Interviewer: The target is a bacterial ribosomal RNA methyltransferase FtsJ domain-containing protein: MGNSGLFVQLPQAMDIDRHFVSRAGYKLQHALDTFGIGVTGKICADLGSSTGGFTDCLLQNGAARIYSIDTAYGQLDWHLRNDPRVVILERTNALHAVLPEKVSFVSCDVGWTTQRLILPAALSLLSVPGDVVSLLKPHYEIKKSPVSVVFAHTVLDQVIKQLADKGIRVKQAIPSPLAGQKGGNPEFLLWIPKS

The starting antibody Fv, numbered sequentially along each chain, is: VH: QVQLKESGPGLVAPSQSLSITCTVSGFSFTSYRANWVRQPPEKGLEWLGMITSIGYTSYNSALKSRLSITKDNSKSQVFLKMNSLQTDDTARYYCAMFVAQIRTEYWGQGTLVTVSA VL: NIMMTQSPSSLAVSAGEKVTMSCKSSQSLRVSSVVSNFLAWYQQKPGQSPKLLIYWTDDRASGVPDRFTGSGSGTDFTLTINSVQTEDLAVYYCHQFLYVQTFGGGTKLEIK

Designer: All structures and binding effects here are computed estimates that would need confirming by experiment.

Interviewer: Do VH G55P and Y59F together reduce the binder's hold on the target?

Designer: Yes, the predicted hold is greatly reduced. Neither CDR-H2 residue makes steady target contact in the parent, the best design so far, yet the variant has no reliable pose. Proline might distort the loop, but this trial cannot separate the replacements.

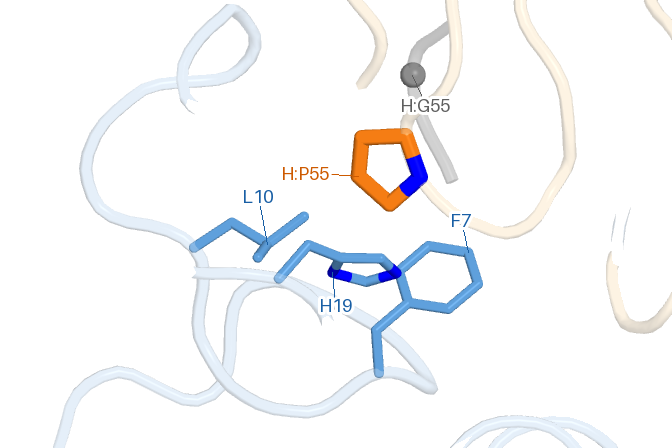
VH G55P near target F7, L10 and H19, with the old side chain gray, the new orange and target residues blue. Each close-up shows one of several predicted models, with close polar atoms joined by dashes; some don't hold up in repeat predictions, and the text doesn't count them.

Interviewer: Is VL Y99E favourable or unfavourable for binding?

Designer: Unfavourable, by prediction. This CDR-L3 tyrosine only grazes target L6 and Q9, and glutamate leaves the pose uncertain. A charge may suit that partly nonpolar stretch poorly.

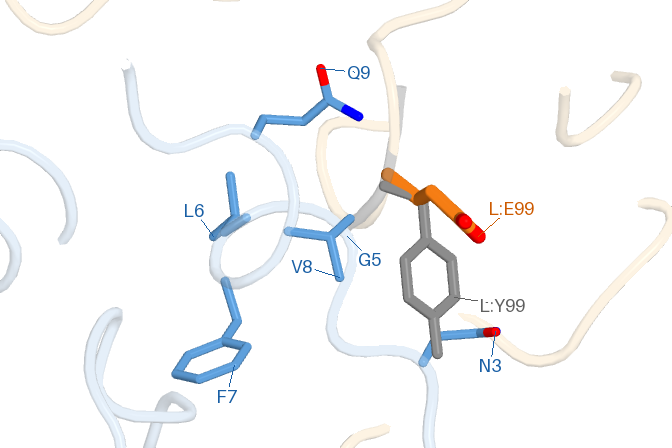
VL Y99E near target L6, F7 and Q9.

Interviewer: What happens to affinity with VH R33H?

Designer: Predicted affinity falls sharply. The CDR-H1 arginine lies against target D33 and hydrogen-bonds to T34; with histidine, no dependable pose emerges. Shorter and mostly uncharged, histidine probably cannot supply the same reach or complement the aspartate.

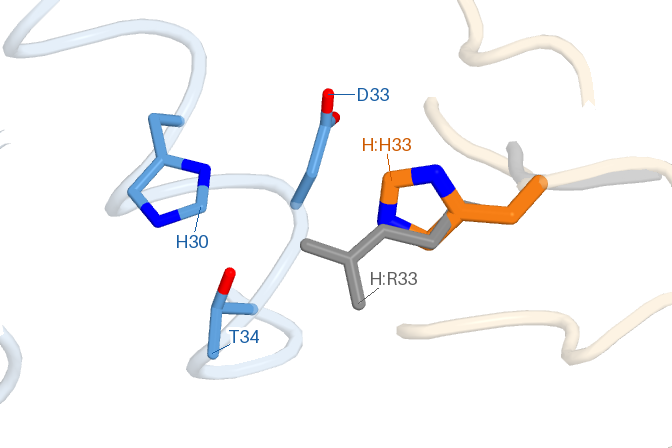
VH R33H near target H30, D33 and T34.

Interviewer: Is binding worse or better with VH I102T and VL V34A?

Designer: Better, as modelled, so this becomes the parent. VH 102, in CDR-H3, has no steady contact either way. In CDR-L1, valine packs against target I160, whereas alanine just brushes I160 and V170. The pose shifts, sacrificing some packing but adding hydrogen bonds from the VH T30 and Y32 backbones to target R18 and D33. Those may explain the gain, though neither replacement can claim it alone.

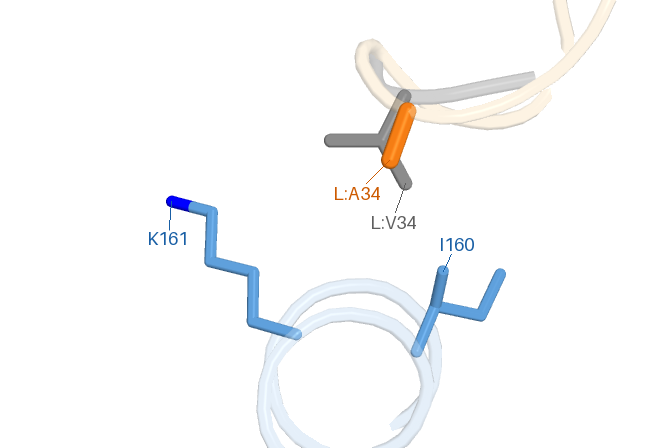
VL V34A near target I160 and K161.

Interviewer: Would you expect VH Y56K to help engage the target?

Designer: No, it should hinder engagement. The CDR-H2 ring rests on target P11, while lysine scarcely reaches D15 and Y26. The binder shifts, and VH T30, S31 and Y32 lose hydrogen bonds to target R18 and D33. The flat ring may help seat it.

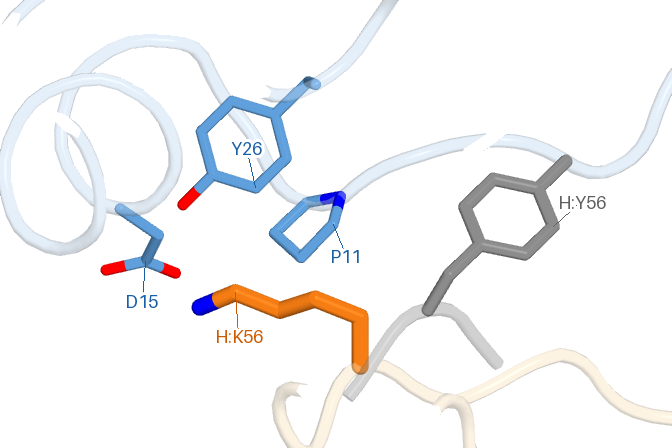
VH Y56K near target P11, D15 and Y26, with the old binder laid onto the new pose.

Interviewer: Do VH Q101I and VL A34I weaken the hold?

Designer: Yes, the computed hold is far weaker, with no trustworthy pose. Isoleucine cannot reproduce the CDR-H3 glutamine's hydrogen bonds to target T40, and at VL 34 it might crowd I160 and V170. Either or both could be responsible.

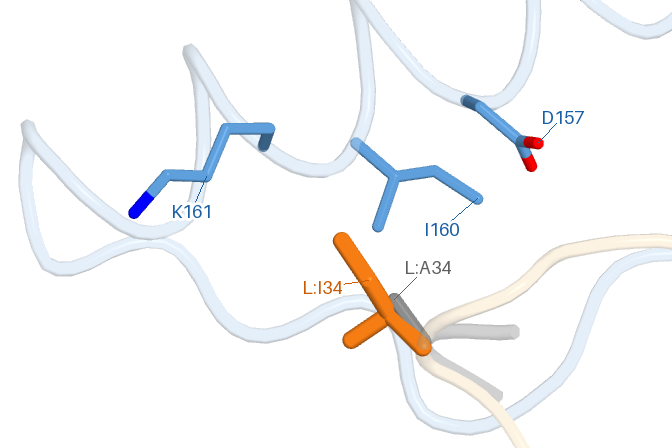
VL A34I near target D157, I160 and K161.

Interviewer: Is VH Q101H alone favourable or unfavourable?

Designer: Neither; it looks neutral in the prediction, and the parent stays. Histidine gives up the bonds to target T40 and only skims G38 and T40, while contacts elsewhere come and go. So those bonds appear dispensable, at least with this polar substitute.

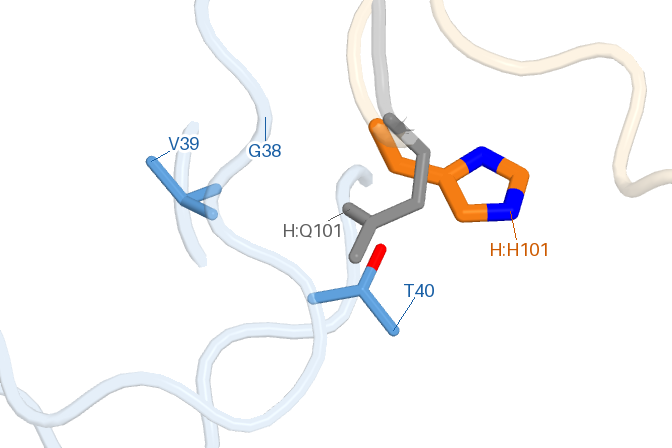
VH Q101H near target G38, V39 and T40.

Interviewer: What happens to affinity with VH S53D?

Designer: Modelled affinity drops steeply. This CDR-H2 serine hydrogen-bonds to target R18, Q29 and D33. Aspartate puts a negative charge near D33, and repulsion probably drives the accompanying shift, in which VH T30, S31 and Y32 lose hydrogen bonds.

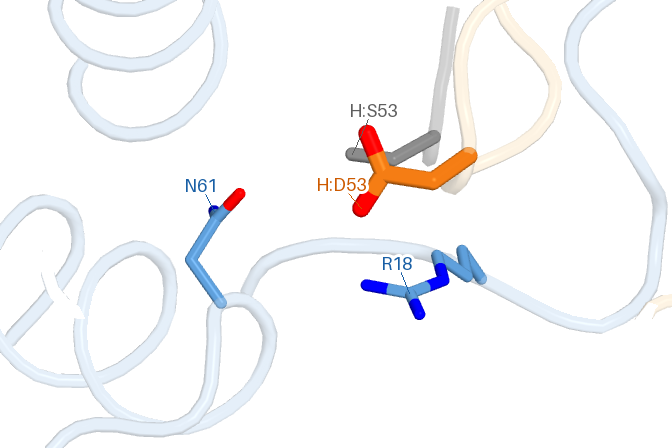
VH S53D near target R18 and N61, with the old binder laid onto the new pose.

Interviewer: Is binding worse or better with VL L98N?

Designer: Predicted binding is better, and the replacement is carried forward. The CDR-L3 leucine packs against target L6, which asparagine hardly touches. Packing appears elsewhere, on target H30, D157 and R169, but VH S53 loses two hydrogen bonds and VH K71 a salt bridge. The contacts offer no clear explanation.

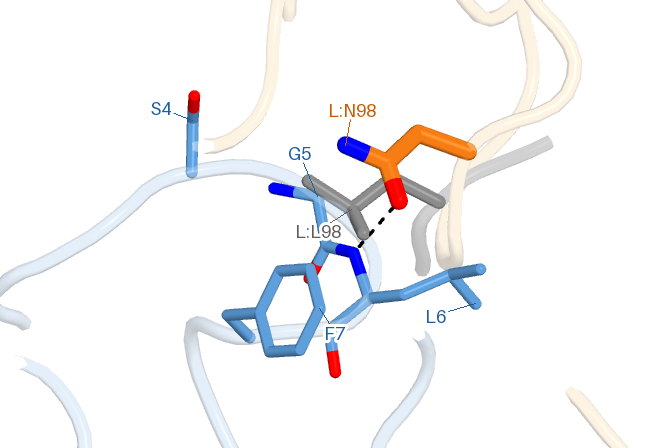
VL L98N near target G5, L6 and F7.

Interviewer: Would you expect VH F98G to help engagement?

Designer: No, it should hinder it severely. The CDR-H3 phenylalanine covers target G36, and glycine makes no lasting contact. VH R33 also loses its grip on target T34, suggesting that the ring supports neighbouring contacts too.

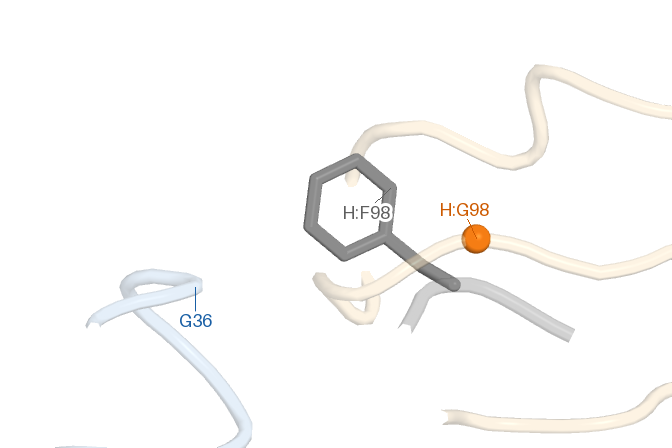
VH F98G near target G36.

Interviewer: Do VL Q27R and F38G reduce the hold?

Designer: Yes, the predicted hold is much reduced. In CDR-L1, glutamine grazes target S4 and phenylalanine packs against Q172 and I174; neither new residue keeps steady contact. The pose moves, breaking CDR-H1 bonds to target Q29 and D33. Losing the ring seems the likelier cause, but it is not isolated.

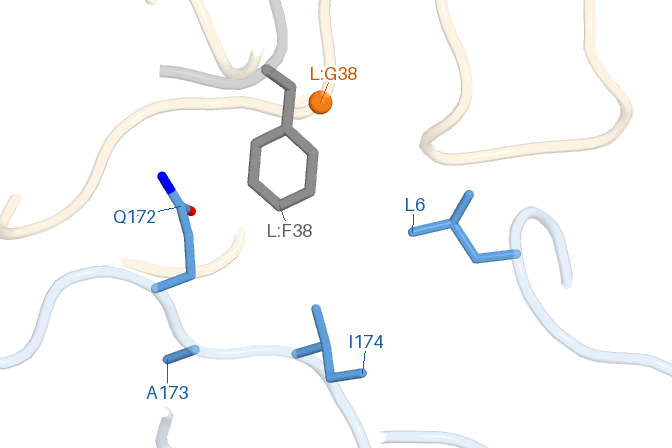
VL F38G near target L6, Q172 and I174.

Interviewer: Is VH A100P favourable or unfavourable?

Designer: Strongly unfavourable, as computed. This CDR-H3 alanine fits against target G36 and I37, while proline keeps only G36. The binder shifts and again loses CDR-H1 bonds to target Q29 and D33. Proline's constrained backbone may prevent a close fit.

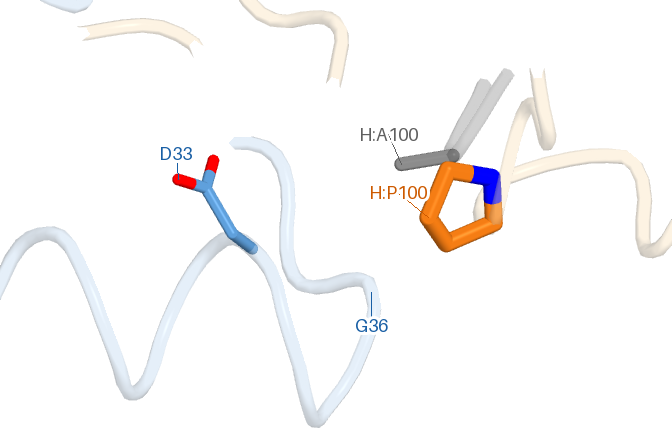
VH A100P near target D33 and G36, with the old binder laid onto the new pose.

Interviewer: What happens to affinity with VL V31Y?

Designer: Predicted affinity rises, giving a new parent. The CDR-L1 valine packs only on target F7. Tyrosine spans S4, G5, H153, L156 and A173 through P175, and hydrogen-bonds to H153. Neighbouring VL S32 and S33 gain bonds to target D157. A large ring with a polar tip apparently fills space that valine leaves empty.

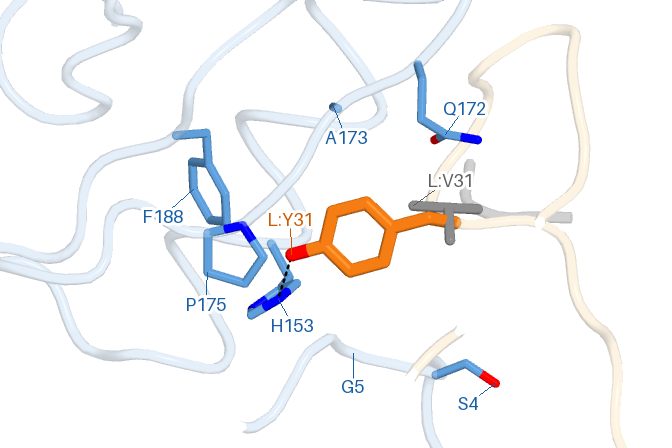
VL V31Y near target S4, G5, H153, A173 and P175.

Interviewer: Is binding worse or better with VH Y32K?

Designer: Far worse, by prediction, with no convincing pose. This CDR-H1 tyrosine bonds to target D33 through its backbone, which lysine shares, so that contact alone does not explain the loss. The ring may hold the loop in shape.

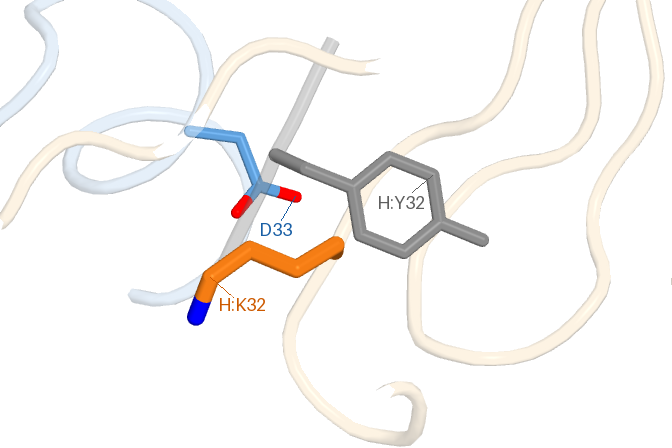
VH Y32K near target D33.

Interviewer: Which design is best overall?

Designer: The one carrying VH I102T and VL V31Y, V34A and L98N. It has a confidently modelled interface and is predicted to bind far better than the start: VH: QVQLKESGPGLVAPSQSLSITCTVSGFSFTSYRANWVRQPPEKGLEWLGMITSIGYTSYNSALKSRLSITKDNSKSQVFLKMNSLQTDDTARYYCAMFVAQTRTEYWGQGTLVTVSA VL: NIMMTQSPSSLAVSAGEKVTMSCKSSQSLRYSSAVSNFLAWYQQKPGQSPKLLIYWTDDRASGVPDRFTGSGSGTDFTLTINSVQTEDLAVYYCHQFNYVQTFGGGTKLEIK

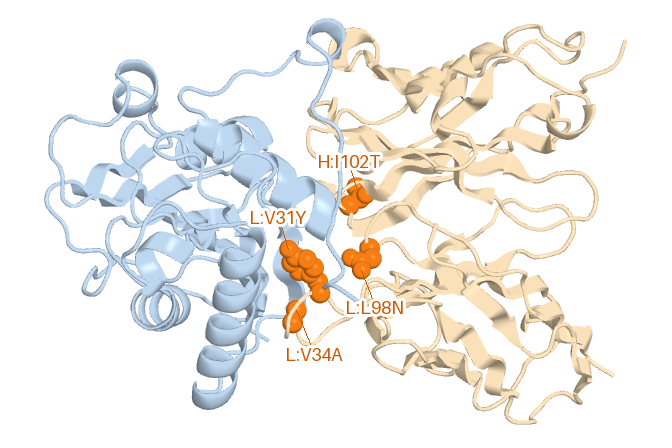
The final complex, with the target pale blue, the binder pale orange and side chains that differ from the start as orange spheres.

Interviewer: What does this target want from a binder?

Designer: The predictions favour a hydrogen-bond network around target D33, supplied by VH S31, the Y32 backbone, R33 and a small, uncharged S53. Beside it, they favour aromatics at VH 32, 56 and 98, and a compact alanine at VH 100 against target G36 and I37. VH 101 accepts glutamine or histidine.

On the VL side, they favour tyrosine at 31 between target H153 and P175, serines at 32 and 33 bonding to target D157, tyrosine at 99 and asparagine over leucine at 98. Phenylalanine at 38 and alanine at 34 also look suitable, though that evidence comes from paired replacements.

They argue against negative charge beside target D33, shortening VH R33, trading those aromatics for charged residues or glycine, and proline at VH 100 or possibly VH 55.